The starting design was a nanobody of 118 residues modelled against an MBL-fold metallo-hydrolase from Candidatus Fermentithermobacillaceae bacterium, a member of a family whose enzymes typically hold metal ions in a histidine-rich active site. It sat on the target through all three of its complementarity-determining regions, with CDR3 supplying the largest share of the contacts, CDR2 a mostly apolar patch beside it, and CDR1 a single charged interaction. Both chains are numbered sequentially from the first residue shown, not by an antibody numbering scheme.

Target sequence: MEVHCLSVGPLGTNCYIVSSGKDSLVVDPGEDAGEILSVIREKGLSVNAIIVTHGHFDHYIAAGALQEALGAPVYTGADDLSALRDPGWMAEYMPPGYIAPKEIKGLSDGDTVSAGELTFRVISTPGHSPGSVCLYSPGVLLSGDLLFMGSIGRTDLPGGDSRAIRESLVKVGRLPDDTVVYPGHGPSTTIGEEKASNPYMD

Starting nanobody sequence: QVKLEESGGGLVQAGGSLRLSCAASGRTSSVTEMGWFRQTPGKERELVAAILLVNGLTHYADSVKGRFTISRDNAKSTVYLQMNSLKPEDTAVYYCAARRYGGVPSYWGPGTQVTVSS

In CDR1, binder E33 formed a salt bridge with target R154. In CDR2, L52 lay against target L11, V54 against P10 and L57 against Y93. In CDR3, R99 formed a salt bridge with target D156 but also lay near the like-charged R154; R100 rested on H185 and G186, and Y101 on L11. The backbones of G102 and target R154 were hydrogen-bonded, as were those of V104 and I152. The V104 backbone also bonded to S151, its side chain sat against I152 and Y200, and the P105 backbone bonded to Y200. The structures described here, and every verdict on whether a mutation strengthened, weakened or preserved binding, came from computation and not from experiment. Each candidate was built on the incumbent, the best design up to that point.

The first candidate carried G102S+V104A, two neighbouring CDR3 mutations. In the incumbent, G102 made its backbone hydrogen bond with target R154, while V104 combined backbone bonds to S151 and I152 with side-chain contact to I152 and Y200. The predicted effect of G102S+V104A on affinity was detrimental, and the starting design remained the incumbent. Neither new residue could be placed with confidence, so no replacement contacts can be described. Alanine offers less apolar surface than valine to I152 and Y200, which may have contributed, but the pair was not separated.

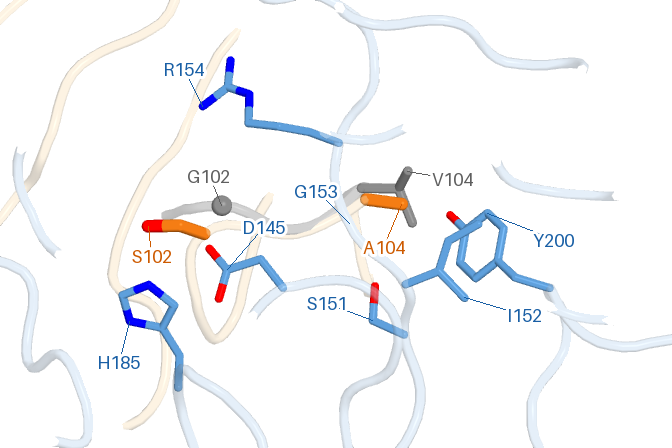
Close-up of G102S+V104A near target residues S151, I152, R154 and Y200, with the old side chains in gray, the new ones in orange and the target's residues in blue. Dashes in these pictures mark polar contacts in a single prediction; the text follows the consensus of the predictions, so the two can differ.

The second candidate carried S106P, at the end of CDR3, where S106 made only slight contact with target S151. The binder bearing S106P was predicted to engage the target less tightly than the incumbent did, so the mutation was not retained. The position of P106 was not modelled reliably. With so little contact to lose, the likelier cause was indirect: proline is rigid and may have disturbed the neighbouring loop, which carries V104 and P105.

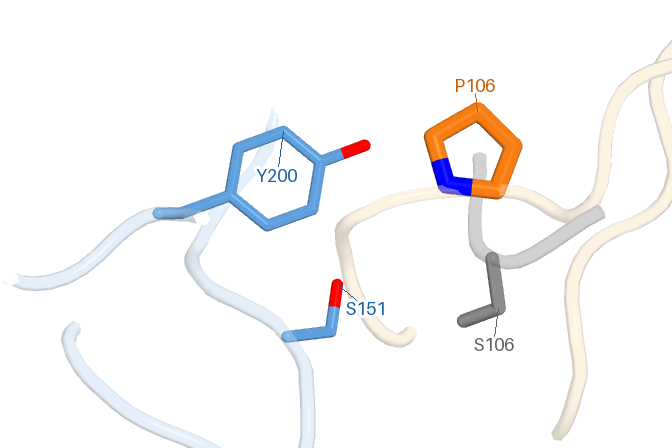
Close-up of S106P laid onto the earlier design's pose, with target residues S151 and Y200.

The third candidate combined Y101W+G102T in CDR3. Y101 lay against target L11, and G102 held its backbone hydrogen bond with R154. In terms of predicted binding, Y101W+G102T was a step backward from the incumbent, which was kept. The model gave no dependable placement for W101 or T102. Both mutations added bulk, which this closely fitted part of the loop may not have accommodated, although the result cannot be assigned to either one.

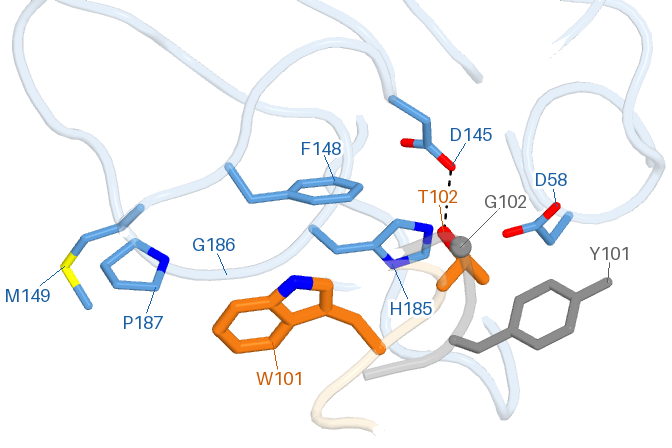
Close-up of Y101W+G102T, with target residues including D58, F148, M149 and H185.

The fourth candidate carried Y101R alone, again replacing the tyrosine that rested on target L11. Introduced into the incumbent, Y101R was predicted to impair binding to the target, and it was not carried forward. R101 had no trustworthy modelled position. A charged side chain is a poor chemical match for leucine, which probably explains at least part of the loss.

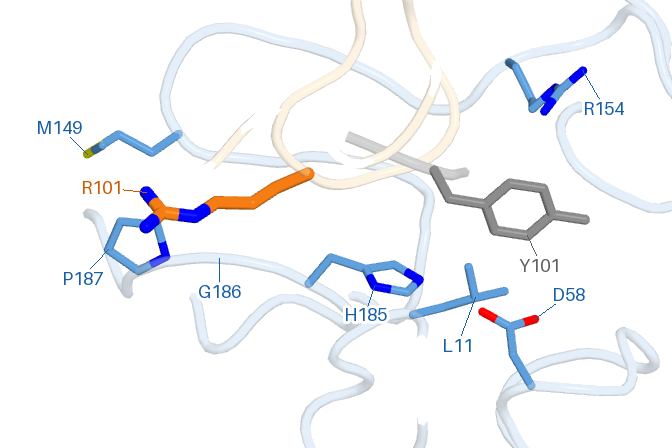
Close-up of Y101R laid onto the earlier design's pose, with target residues including L11, D58, R154 and H185.

The fifth candidate paired the same mutation with a second positive charge, as Y101R+S106K. Y101 contacted target L11, and S106 had its slight contact with S151. Predicted binding of the Y101R+S106K variant showed a loss relative to the incumbent, which again stayed in place. Neither R101 nor K106 was confidently positioned. Because Y101R had also been predicted to weaken binding by itself, the mismatch between arginine and L11 may suffice as an explanation, and the contribution of S106K remains unknown.

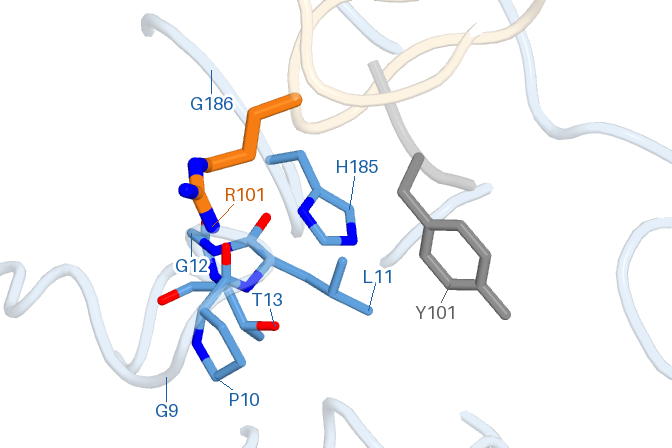
Close-up of Y101R from the Y101R+S106K candidate, laid onto the earlier design's pose, with target residues including P10, L11, H185 and G186.

The sixth candidate carried R99Q+G103M in CDR3. R99 had its salt bridge with target D156 and its unfavourable proximity to R154, whereas G103, with no side chain, made only slight contacts with F148, S151, I152, G153 and R154. The predicted effect of R99Q+G103M on affinity was strongly beneficial, and both mutations entered the incumbent. Q99 had no lasting contact with the target, but M103 now lay against F148, S151 and H185, and the framework residue L47 gained contact with D156. The new apolar surface at 103 and the removal of like charge near R154 are both plausible contributors; their shares were not isolated.

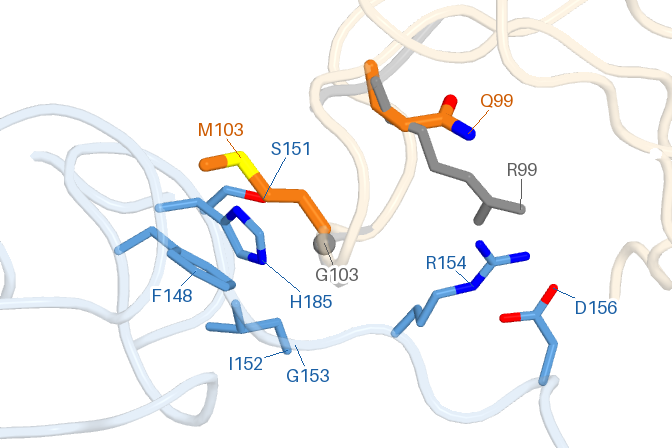
Close-up of R99Q+G103M, with target residues F148, S151, R154, D156 and H185.

The seventh candidate carried Y101A+G102L. In the new incumbent, Y101 touched target L11 and D58, and G102 kept its backbone hydrogen bond with R154. The binder bearing Y101A+G102L was predicted to engage the target less tightly than the incumbent did, and neither mutation was adopted. A101 retained only a trace of contact with L11. L102 reached L11 and H185 and preserved the backbone bond, but R100 lost its contact with G186 and M103 its contact with H185. The new leucine therefore seems to have gained its contacts at the expense of its neighbours'.

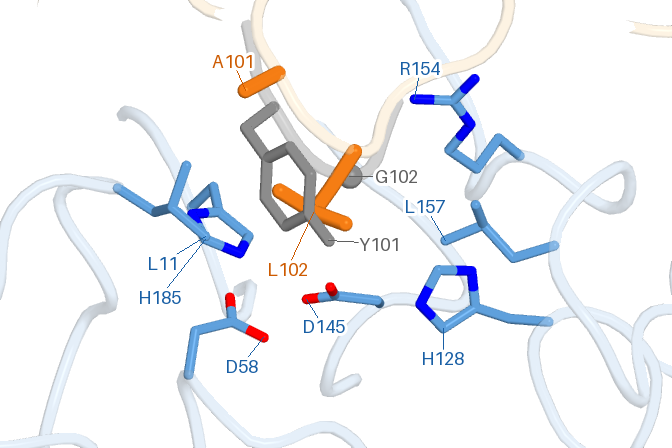
Close-up of Y101A+G102L, with target residues including L11, D58, R154 and H185.

The eighth candidate carried G102D+V104L. G102 was bonded through its backbone to target R154; V104 was bonded likewise to I152 and lay against I152 and Y200. In terms of predicted binding, G102D+V104L was a large step backward from the incumbent, which was retained. Neither D102 nor L104 was placed with confidence. Opposite charge near R154 might have been expected to help D102, so charge alone does not account for the result; the added size at both positions is a possible cause.

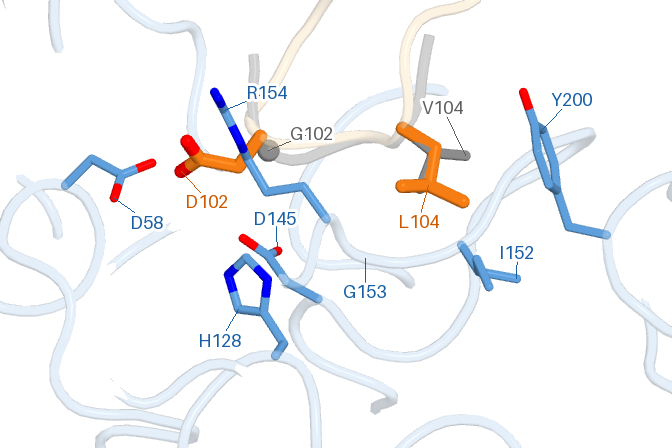
Close-up of G102D+V104L, with target residues including D145, I152, R154 and Y200.

The ninth candidate carried V54L in CDR2, where V54 rested on target P10. Introduced into the incumbent, V54L was predicted to leave binding essentially unaltered, and V54 was retained. L54 showed no lasting contact with the target. The apolar contact with P10 therefore appears to have contributed little.

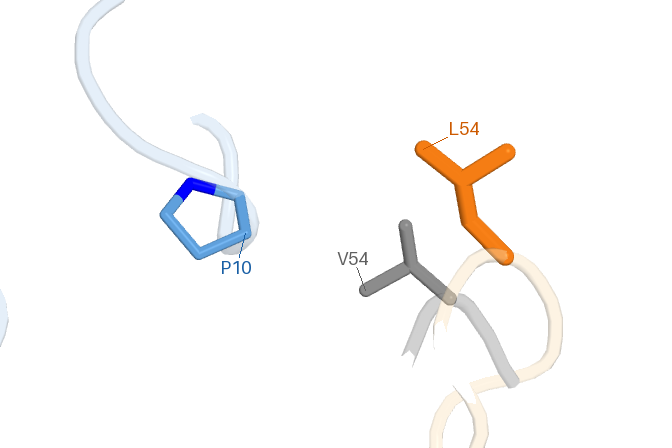
Close-up of V54L, with target residue P10.

The tenth candidate carried M103R, altering the methionine that lay against target F148, S151 and H185. Predicted binding of the M103R variant was on a par with that of the incumbent, and M103 was kept. R103 still contacted F148 and S151, and its side chain gained a hydrogen bond to the backbone of M149, while Y101 took up contact with H185. The new polar interaction probably offset the apolar contact lost at H185.

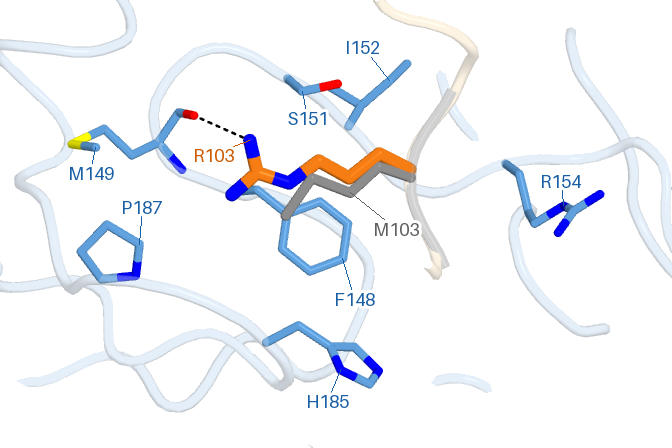
Close-up of M103R, with target residues including F148, M149, S151 and H185.

The eleventh candidate carried L57N+T58L in CDR2. L57 lay against target Y93, and the backbone of T58 was hydrogen-bonded to the same residue. The predicted effect of L57N+T58L on affinity was detrimental, and neither mutation was kept. N57 still touched Y93, but L58 had no lasting contact, and L47 no longer reached D156. Loss of the backbone bond to Y93 may have mattered, as may the polar group at 57, and the pair does not distinguish between them.

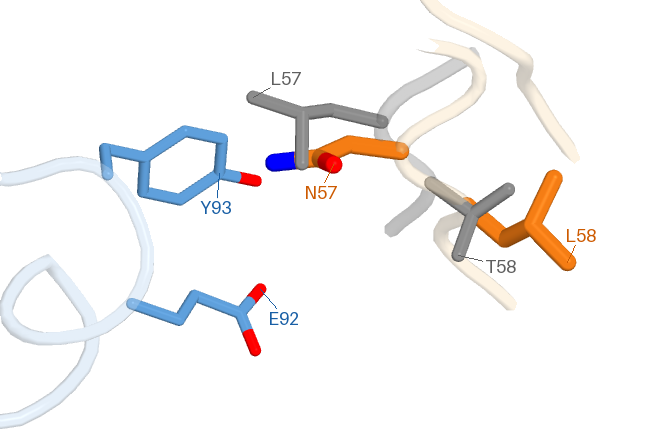
Close-up of L57N+T58L, with target residues E92 and Y93.

The twelfth candidate carried V104G, which removed the side chain that sat against target I152 and Y200 from a residue whose backbone was bonded to I152. The binder bearing V104G was predicted to engage the target far less tightly than the incumbent did, and V104 remained. No reliable placement of G104 was obtained. As a single mutation, this isolated the position: the likely reason is loss of the valine's apolar surface, perhaps together with the greater flexibility of glycine.

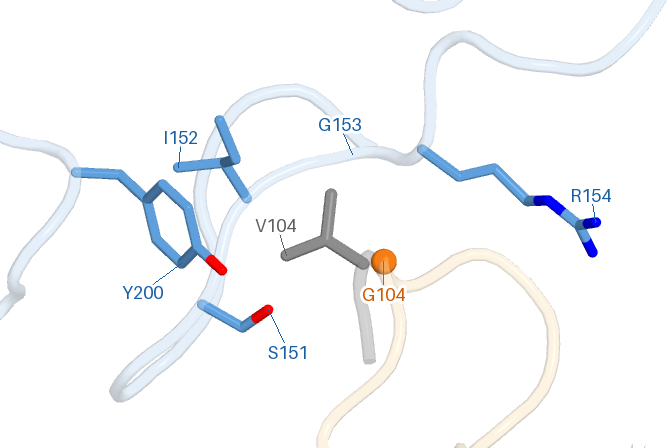
Close-up of V104G, with target residues including S151, I152 and Y200.

The thirteenth candidate carried T58V in CDR2, where T58 contributed its backbone hydrogen bond to target Y93. In terms of predicted binding, T58V was neither a gain nor a loss relative to the incumbent, and T58 was retained. V58 made the same bond. Since the interaction belongs to the backbone, exchanging one side chain for another of similar size probably had little to disturb.

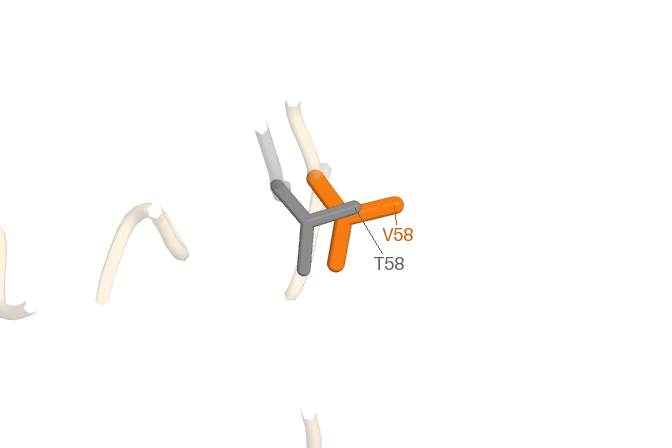
Close-up of T58V, with no target residue close enough to be drawn.

The fourteenth candidate carried L57P, at the CDR2 position resting on target Y93. Introduced into the incumbent, L57P was predicted to improve binding to the target, and it was carried forward. P57 kept its contact with Y93, L52 now touched Y93 as well, and Y101 gained contact with F57, while R100 lost contact with G186. Proline remains apolar and is more rigid than leucine, which may have helped CDR2 hold its shape against the tyrosine.

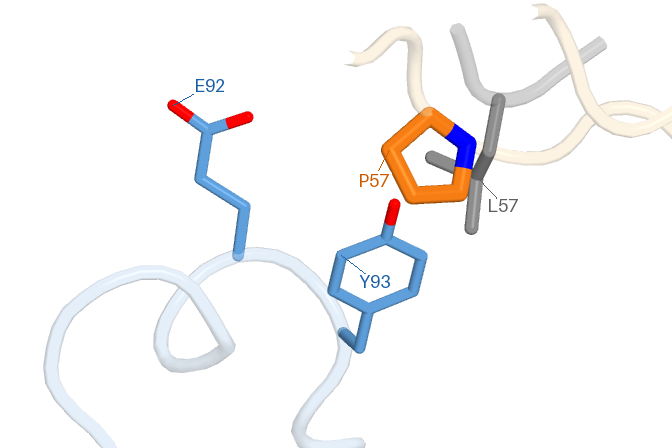
Close-up of L57P, with target residues E92 and Y93.

The fifteenth candidate carried Y101P in CDR3, replacing a tyrosine that now contacted target L11, F57 and D58. Predicted binding of the Y101P variant showed a gain over the incumbent, and the mutation was carried forward. P101 lay against L11 and H185, although R100 lost its own contact with H185. A compact, rigid, apolar residue may suit this spot beside L11 better than the larger tyrosine.

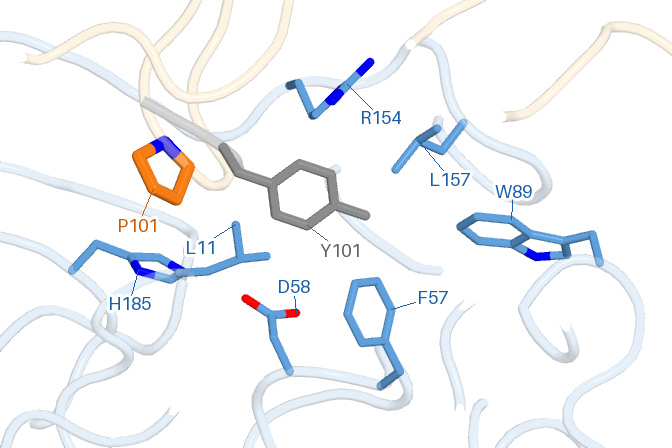
Close-up of Y101P, with target residues including L11, F57, D58 and H185.

The sixteenth candidate carried T58R+G102L. In the incumbent, T58 made only slight contact with target E92 and Y93, and G102 retained its backbone hydrogen bond with R154. The predicted effect of T58R+G102L on affinity was strongly detrimental, and the incumbent was unchanged. Neither R58 nor L102 had a dependable position. Arginine near E92 would be expected to be favourable on charge alone, so bulk is the more plausible problem, at one position or both.

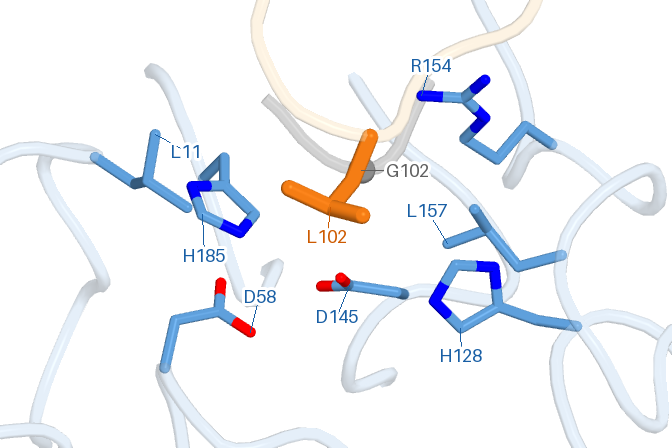
Close-up of G102L from the T58R+G102L candidate, with target residues including L11, D58, R154 and H185.

The seventeenth candidate carried L52F in CDR2, where L52 touched target L11 and Y93. The binder bearing L52F was predicted to engage the target far less tightly than the incumbent did, and L52 was retained. F52 still touched both residues, so the contacts do not explain the size of the loss.

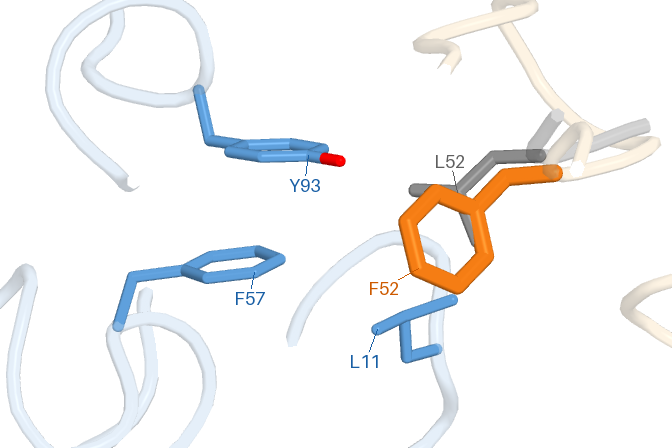
Close-up of L52F, with target residues L11, F57 and Y93.

The best design overall was therefore the starting nanobody with R99Q, G103M, L57P and Y101P, predicted to bind far better than the original.

Final nanobody sequence: QVKLEESGGGLVQAGGSLRLSCAASGRTSSVTEMGWFRQTPGKERELVAAILLVNGPTHYADSVKGRFTISRDNAKSTVYLQMNSLKPEDTAVYYCAAQRPGMVPSYWGPGTQVTVSS

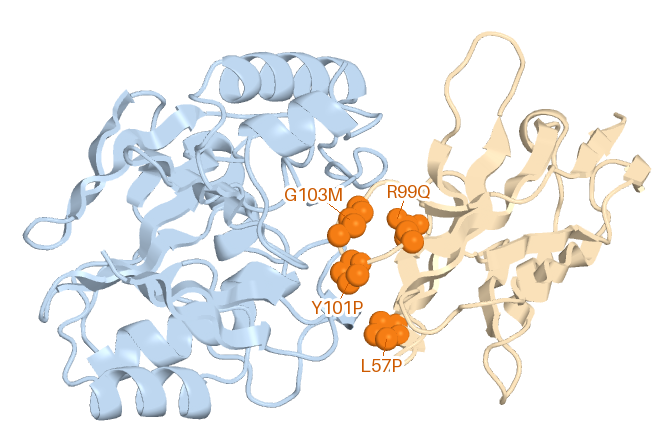
The whole final complex, with the target in pale blue, the binder in pale orange and the side chains that differ from the start shown as orange spheres.

In this final model, the interface was carried by CDR3 and CDR2, supported by the E33 salt bridge with target R154 and by framework contacts from F37 and L47 to D156 and from E44 to S162. The predictions favored valine at 104, against target I152 and Y200: glycine alone was strongly unfavourable, and alanine and leucine fared poorly in company with changes at 102. They also favored leaving G102 as glycine, bonded through its backbone to R154, although each replacement there was tested alongside another mutation. Position 101, facing L11, favored compact, apolar proline; arginine was unfavourable, and tryptophan and alanine were tried only in pairs. Position 103 favored a long side chain reaching F148 and S151, with methionine and arginine equivalent, though the first gain there arrived together with R99Q.

In CDR2, the predictions favored leucine over phenylalanine at 52 and apolar, rigid proline at 57 against Y93. At 58 they favored a modest side chain that leaves the backbone free to bond with Y93, with threonine and valine equivalent, while position 54 tolerated either valine or leucine. What they advised against was arginine facing L11, proline at 106, and added bulk around G102, the last with the doubt that paired mutations leave.